# Tuning a minibinder for the KH-like domain of Der

The target is the KH-like domain of the GTPase Der from Chromobacterium violaceum: SKLATPKLTRVLQVALERQQPPRSGLIRPKMRYAHQGGQNPPVIVVHGNALDSIPASYTRYLEHTFRKVFKLQGTPLRVQYKSSE

The starting design is a 64-residue minibinder: SEEARRFEKRIMQIALRIINERIREIERRFAREGGATEEEEDREINRDVMRILNAADRIVDAAQ

Structure prediction before any mutation:
């Protein structure tokens, strides 16, 4: 694995500061940390609360951000979510 | 090396467990107290998450 959890989480925090995920009703999604969940292709798992309704456009924003920071343009990097209560 | 990879994996698993426990502790405290804003809670959580991850990373780096 080449995508270290501290760096992934720092990048996630910066991405959130630039553009927050949209609210779903009265509940705001909370993204807390990220780690690598797979290789070839890279899969980044974002953990937090209320992540079951994140729109695809926001997921593409995160994927684009991760590809840019880690210089993975052209790679089918994917972002997945793990939501807890 | 295989030993280094296993160590790194173990340290990071412990760090994530600690992070989840810390998040729950902070969320419970803010729910009880009622005076803090959602933004203050998020800031404390995000700070502690990075503190724990950076500490874990330093431990792994020192073993390499």

The site on the target has a helical side, carrying T5, P6, T9, R10 and Q13, and a strand side, carrying K30, R32, Y33, H35 and N49, with R28 on a loop. The binder's first helix runs from target T5 past Y33 to R32. Its second helix meets target K30 and R32 at one end and the helical side at the other.

All structures and outcomes here are computed predictions, untested by experiment. Each design is compared with the best so far, called the working design.

Design 1. The predicted consequence of M12S is weaker binding. Binder M12 rests against target T5, whereas serine keeps no steady contact and is probably too short to reach. Binder E38 gains a contact with target R28, but the starting design stays in place.

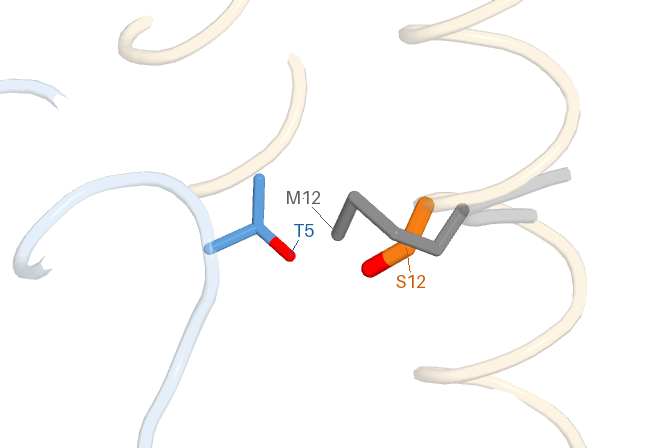
M12S beside target T5, with the old side chain in gray, the new one in orange and target residues in blue. In every panel, a dashed line is a polar contact in that particular model; a bond that most other predictions lack is treated as absent in the text.

Design 2. The computed guess is that N20S+I45V+N46F weakens binding. Beforehand, binder N20 hydrogen bonds to target Y33, I45 lies against target R32, and N46 grazes target Q13 and R32. The variant cannot be placed reliably on the target, so its contacts cannot tell us which mutation matters.

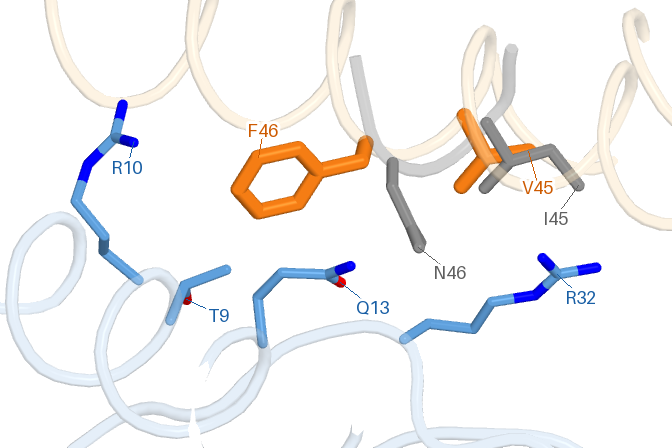
N46F and I45V with target T9, R10, Q13 and R32.

Design 3. Following M50V+D57W, predicted affinity falls sharply relative to the working design. Binder M50 nestles among target P6, T9, R10 and Q13, and binder D57 sits on that same proline. The new arrangement is uncertain. Valine may underfill the methionine's space, tryptophan may crowd the proline, or both.

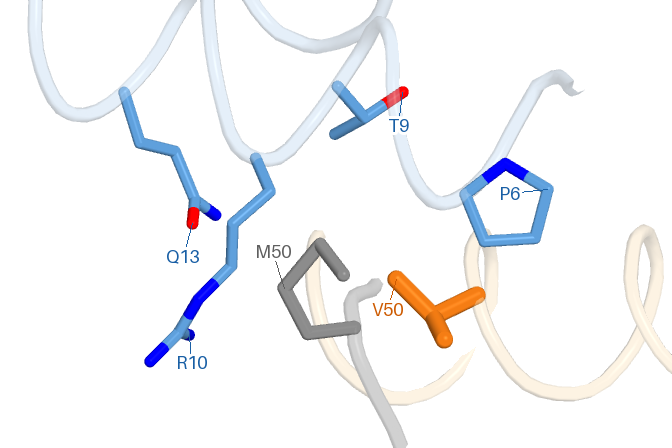
M50V with target P6, T9, R10 and Q13.

Design 4. The I19A+E27Y variant's modelled affinity increases, and it becomes the working design. The contacts do not readily explain why. Binder I19 gives up target Y33, E27 gives up a salt bridge to target R32 and a hydrogen bond to target N49, and neither replacement makes a steady contact. Binder M12 and N20 do gain packing against target P6 and Y33 respectively, so the first helix may settle differently.

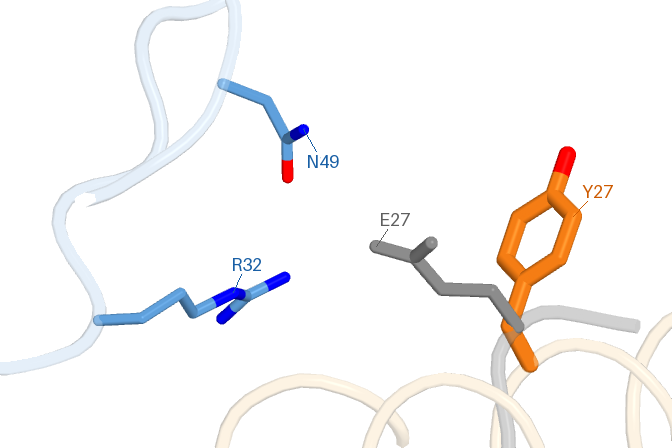
E27Y with target R32 and N49.

Design 5. If N54L+D57F is built into the binder, the target is expected to find it a far looser partner. Binder N54 only brushes target P6 and R10, while D57 leans on the proline. No dependable pose emerges for the variant. As in design 3, an aromatic ring at position 57 may be too bulky, though neither design tests that alone.

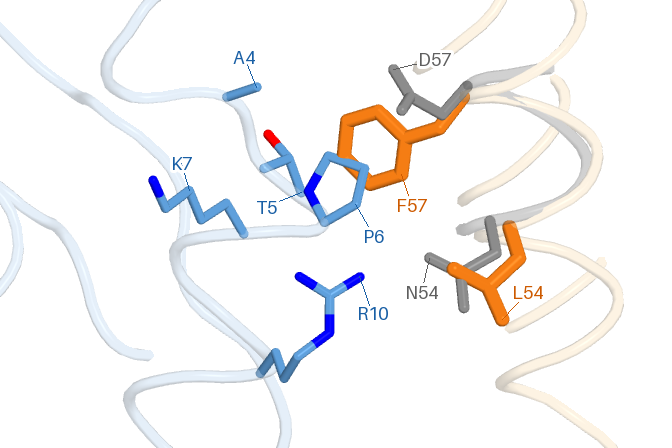
D57F and N54L, laid onto the earlier design's pose, with target A4, T5, P6, K7 and R10.

Design 6. For K9D+D42E+M50T, the predicted binding verdict is strongly unfavorable. Binder K9 has no steady partner, but D42 forms salt bridges with target K30 and R32, and M50 covers the helical side. The variant's placement is unresolved. Shortening M50 is again a plausible cause, although the other mutations could contribute.

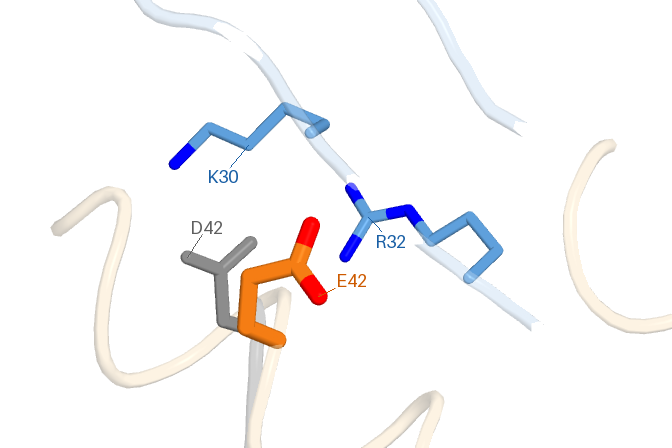
D42E, laid onto the earlier design's pose, with target K30 and R32.

Design 7. The modelled consequence of N20D+N46L is much weaker binding. In the working design, N20 hydrogen bonds to target Y33 and lies against it, while N46 meets target Q13 through packing and a backbone hydrogen bond. The variant has no trustworthy pose to inspect, but trading these neutral amides for a charge and a hydrocarbon may upset both polar contacts.

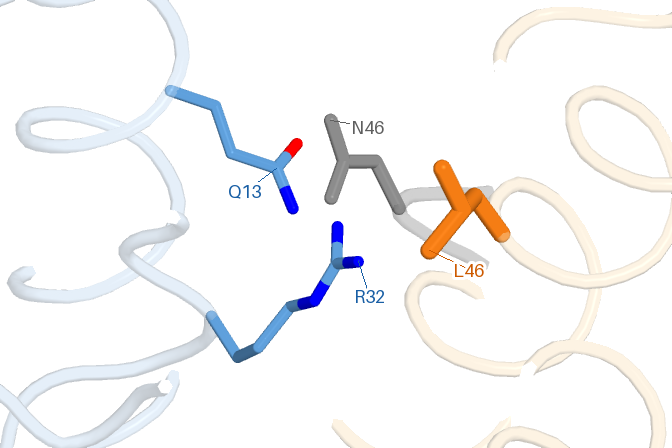
N46L, laid onto the earlier design's pose, with target Q13 and R32.

Design 8. The expectation is that E8N+E38S+D42Q greatly weakens binding. Binder E8 hardly reaches target S1, but E38 forms salt bridges with target R28 and K30, and D42 with target K30 and R32. Where the variant sits is unclear. Removing the acids that face this basic patch probably costs electrostatic attraction.

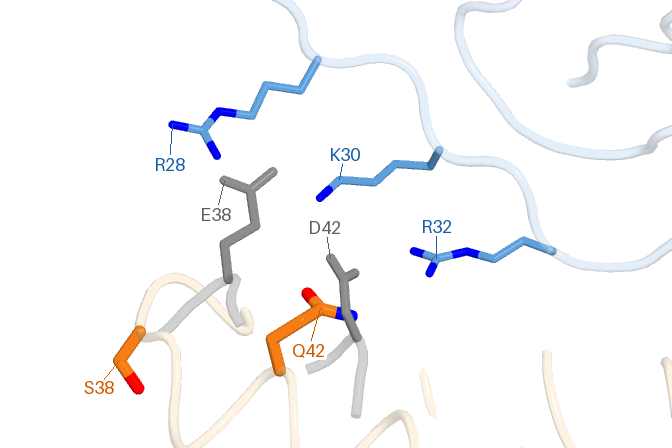
D42Q and E38S, laid onto the earlier design's pose, with target R28, K30 and R32.

Design 9. Following D57Q, predicted affinity increases, and the mutation joins I19A+E27Y in the working design. Both side chains rest on target P6, so the gain involves no new partner. A neutral, flexible glutamine may suit the nonpolar proline ring better than a charged aspartate, without the bulk of an aromatic residue.

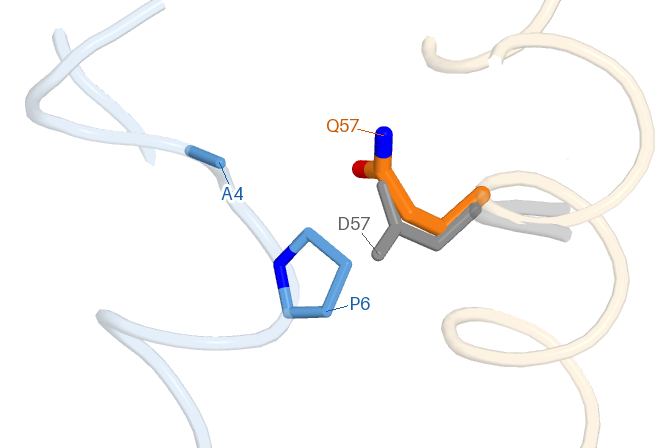
D57Q with target A4 and P6.

Design 10. The M12L+I45E+M50H variant's computed affinity drops steeply. In the working design, M12 touches target P6, I45 lies along target R32, and M50 spans the helical side. The variant finds no convincing pose. Glutamate might seem a natural partner for arginine, but positions 45 and 50 may need nonpolar packing more than polar groups.

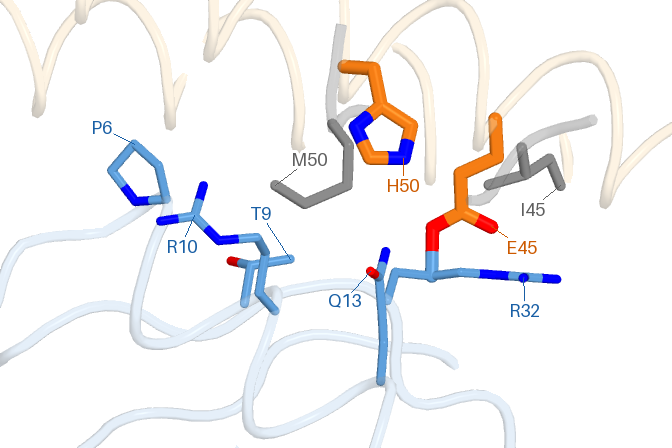
M50H and I45E with target P6, T9, R10, Q13 and R32.

Design 11. With L16F+Y27E+D48E built in, the target is predicted to find the binder a tighter partner, and all three mutations carry forward. Binder L16 contacts only target Y33, whereas the larger F16 also reaches target T5 and H35. Binder Y27 by now hydrogen bonds to target R32 and N49; returning to glutamate restores the salt bridge and keeps the bond to N49. Position 48 makes no steady contact either way. Broader packing and charge pairing could both help, but neither is isolated.

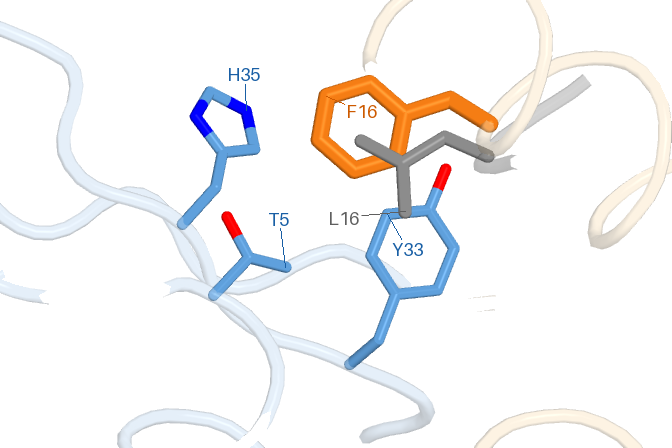
L16F with target T5, Y33 and H35.

Design 12. For E8Q+N54L, the computed binding verdict is neutral, and the working design stands. Binder position 8 loses its faint touch on target S1. Binder L54 settles against target P6, which asparagine only skims, while M50 loses target Q13. Leucine being tolerated here points toward D57F as the likelier problem in design 5.

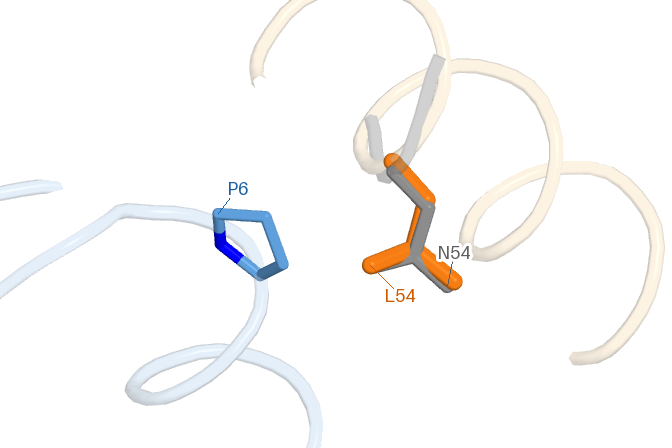
N54L with target P6.

Design 13. The predicted consequence of N20L is weaker binding. Leucine cannot make asparagine's side-chain hydrogen bond and scarcely meets target Y33. Binder I23 also loses that tyrosine, E27 loses its bond to target N49, and E38 its packing on target R28, although binder E8 gains a salt bridge to target K2. The amide may help hold the first helix in position.

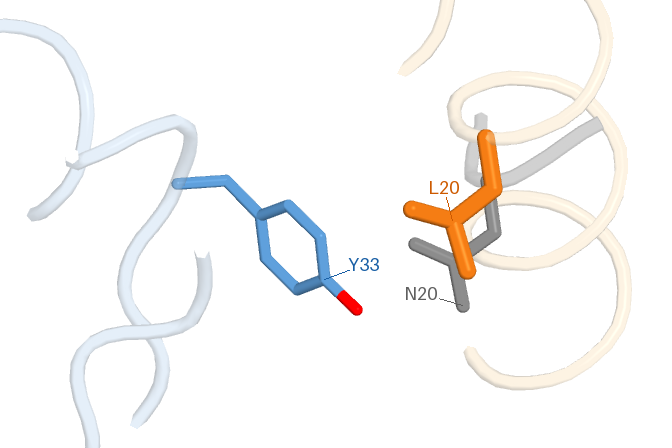
N20L with target Y33.

Design 14. The computed guess is that I23Q+E38N weakens binding severely. Binder I23 lies against target R32 and Y33, while glutamine keeps only the arginine, adding a hydrogen bond. Binder N38 loses the salt bridges to target R28 and K30. Nearby, binder N20 switches from target Y33 to R32, and binder E27 from target R32 to K30. These new pairings, and one between binder E8 and target K2, apparently cannot replace the lost packing and charge.

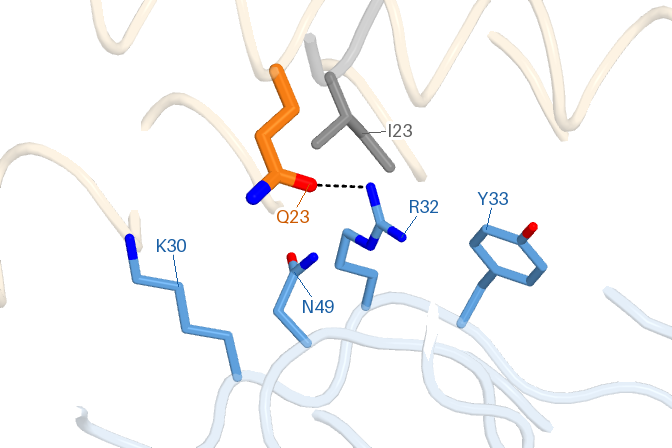
I23Q with target K30, R32, Y33 and N49.

Design 15. Following F16L+D42E, modelled affinity is roughly maintained, and neither mutation is kept. Binder L16 holds target Y33 and H35 but lets go of T5. Binder E42 loses aspartate's salt bridges, and E38 loses its bridge to target K30 and its packing on R28. Binder M12 moves from target T5 to P6, which binder L53 also picks up, perhaps compensating. Neither F16 nor D42 appears indispensable.

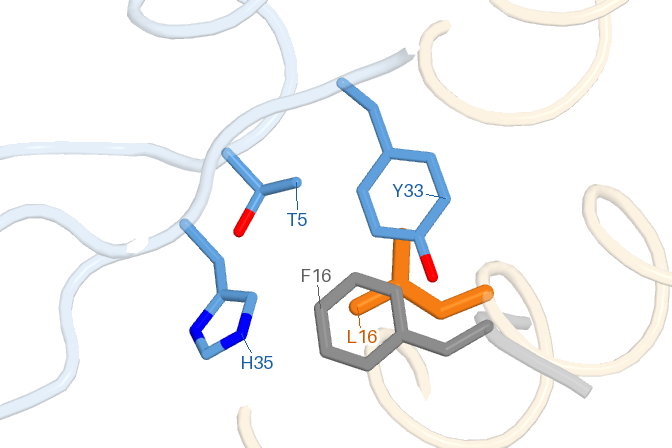
F16L with target T5, Y33 and H35.

Design 16. The E8L variant's predicted affinity is about the same, so the working design is unchanged. Binder E8 only grazes target S1, and leucine finds no steady partner. This position seems too peripheral to matter much.

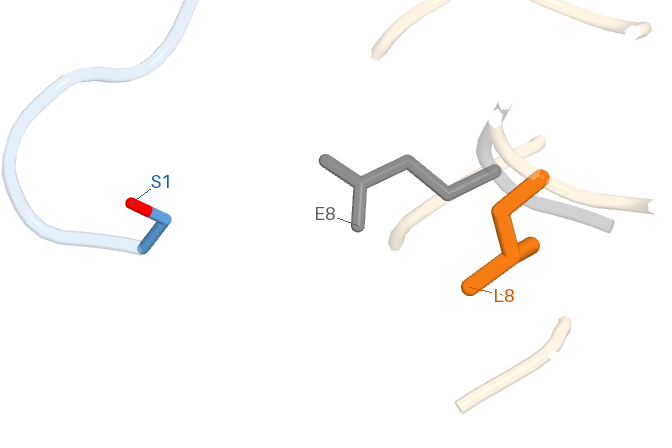
E8L with target S1.

The best overall is design 11, which is predicted to bind far better than the start. It carries L16F+I19A+D48E+D57Q, with position 27 back at its original glutamate: SEEARRFEKRIMQIAFRIANERIREIERRFAREGGATEEEEDREINREVMRILNAAQRIVDAAQ

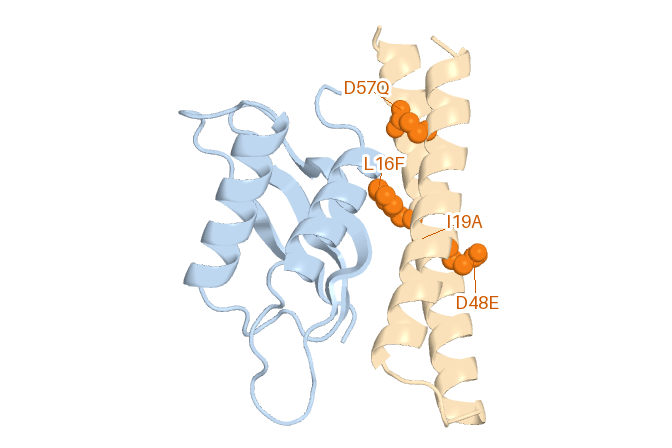
The final complex, with the target in pale blue, the binder in pale orange and side chains that differ from the start as orange spheres.

So what does this target want? On its helical side, the predictions favor nonpolar packing from binder M12, M50 and L53, with a neutral glutamine at 57 against target P6. Around target Y33, they favor phenylalanine or leucine at binder position 16, a hydrogen-bonding asparagine at 20 and isoleucine at 23. Facing target R28, K30 and R32, they favor acids at binder positions 38 and 42, with I45 for packing. Binder E27 adds a salt bridge there, though tyrosine also appears in an improved design, and binder N46 contacts target Q13.

The clearest things to avoid, each predicted to weaken binding by itself, are serine at binder position 12 and leucine at 20. The predictions also disfavor replacing M50, neutralizing E38 or putting an aromatic ring at 57, though that evidence comes only from combined mutations.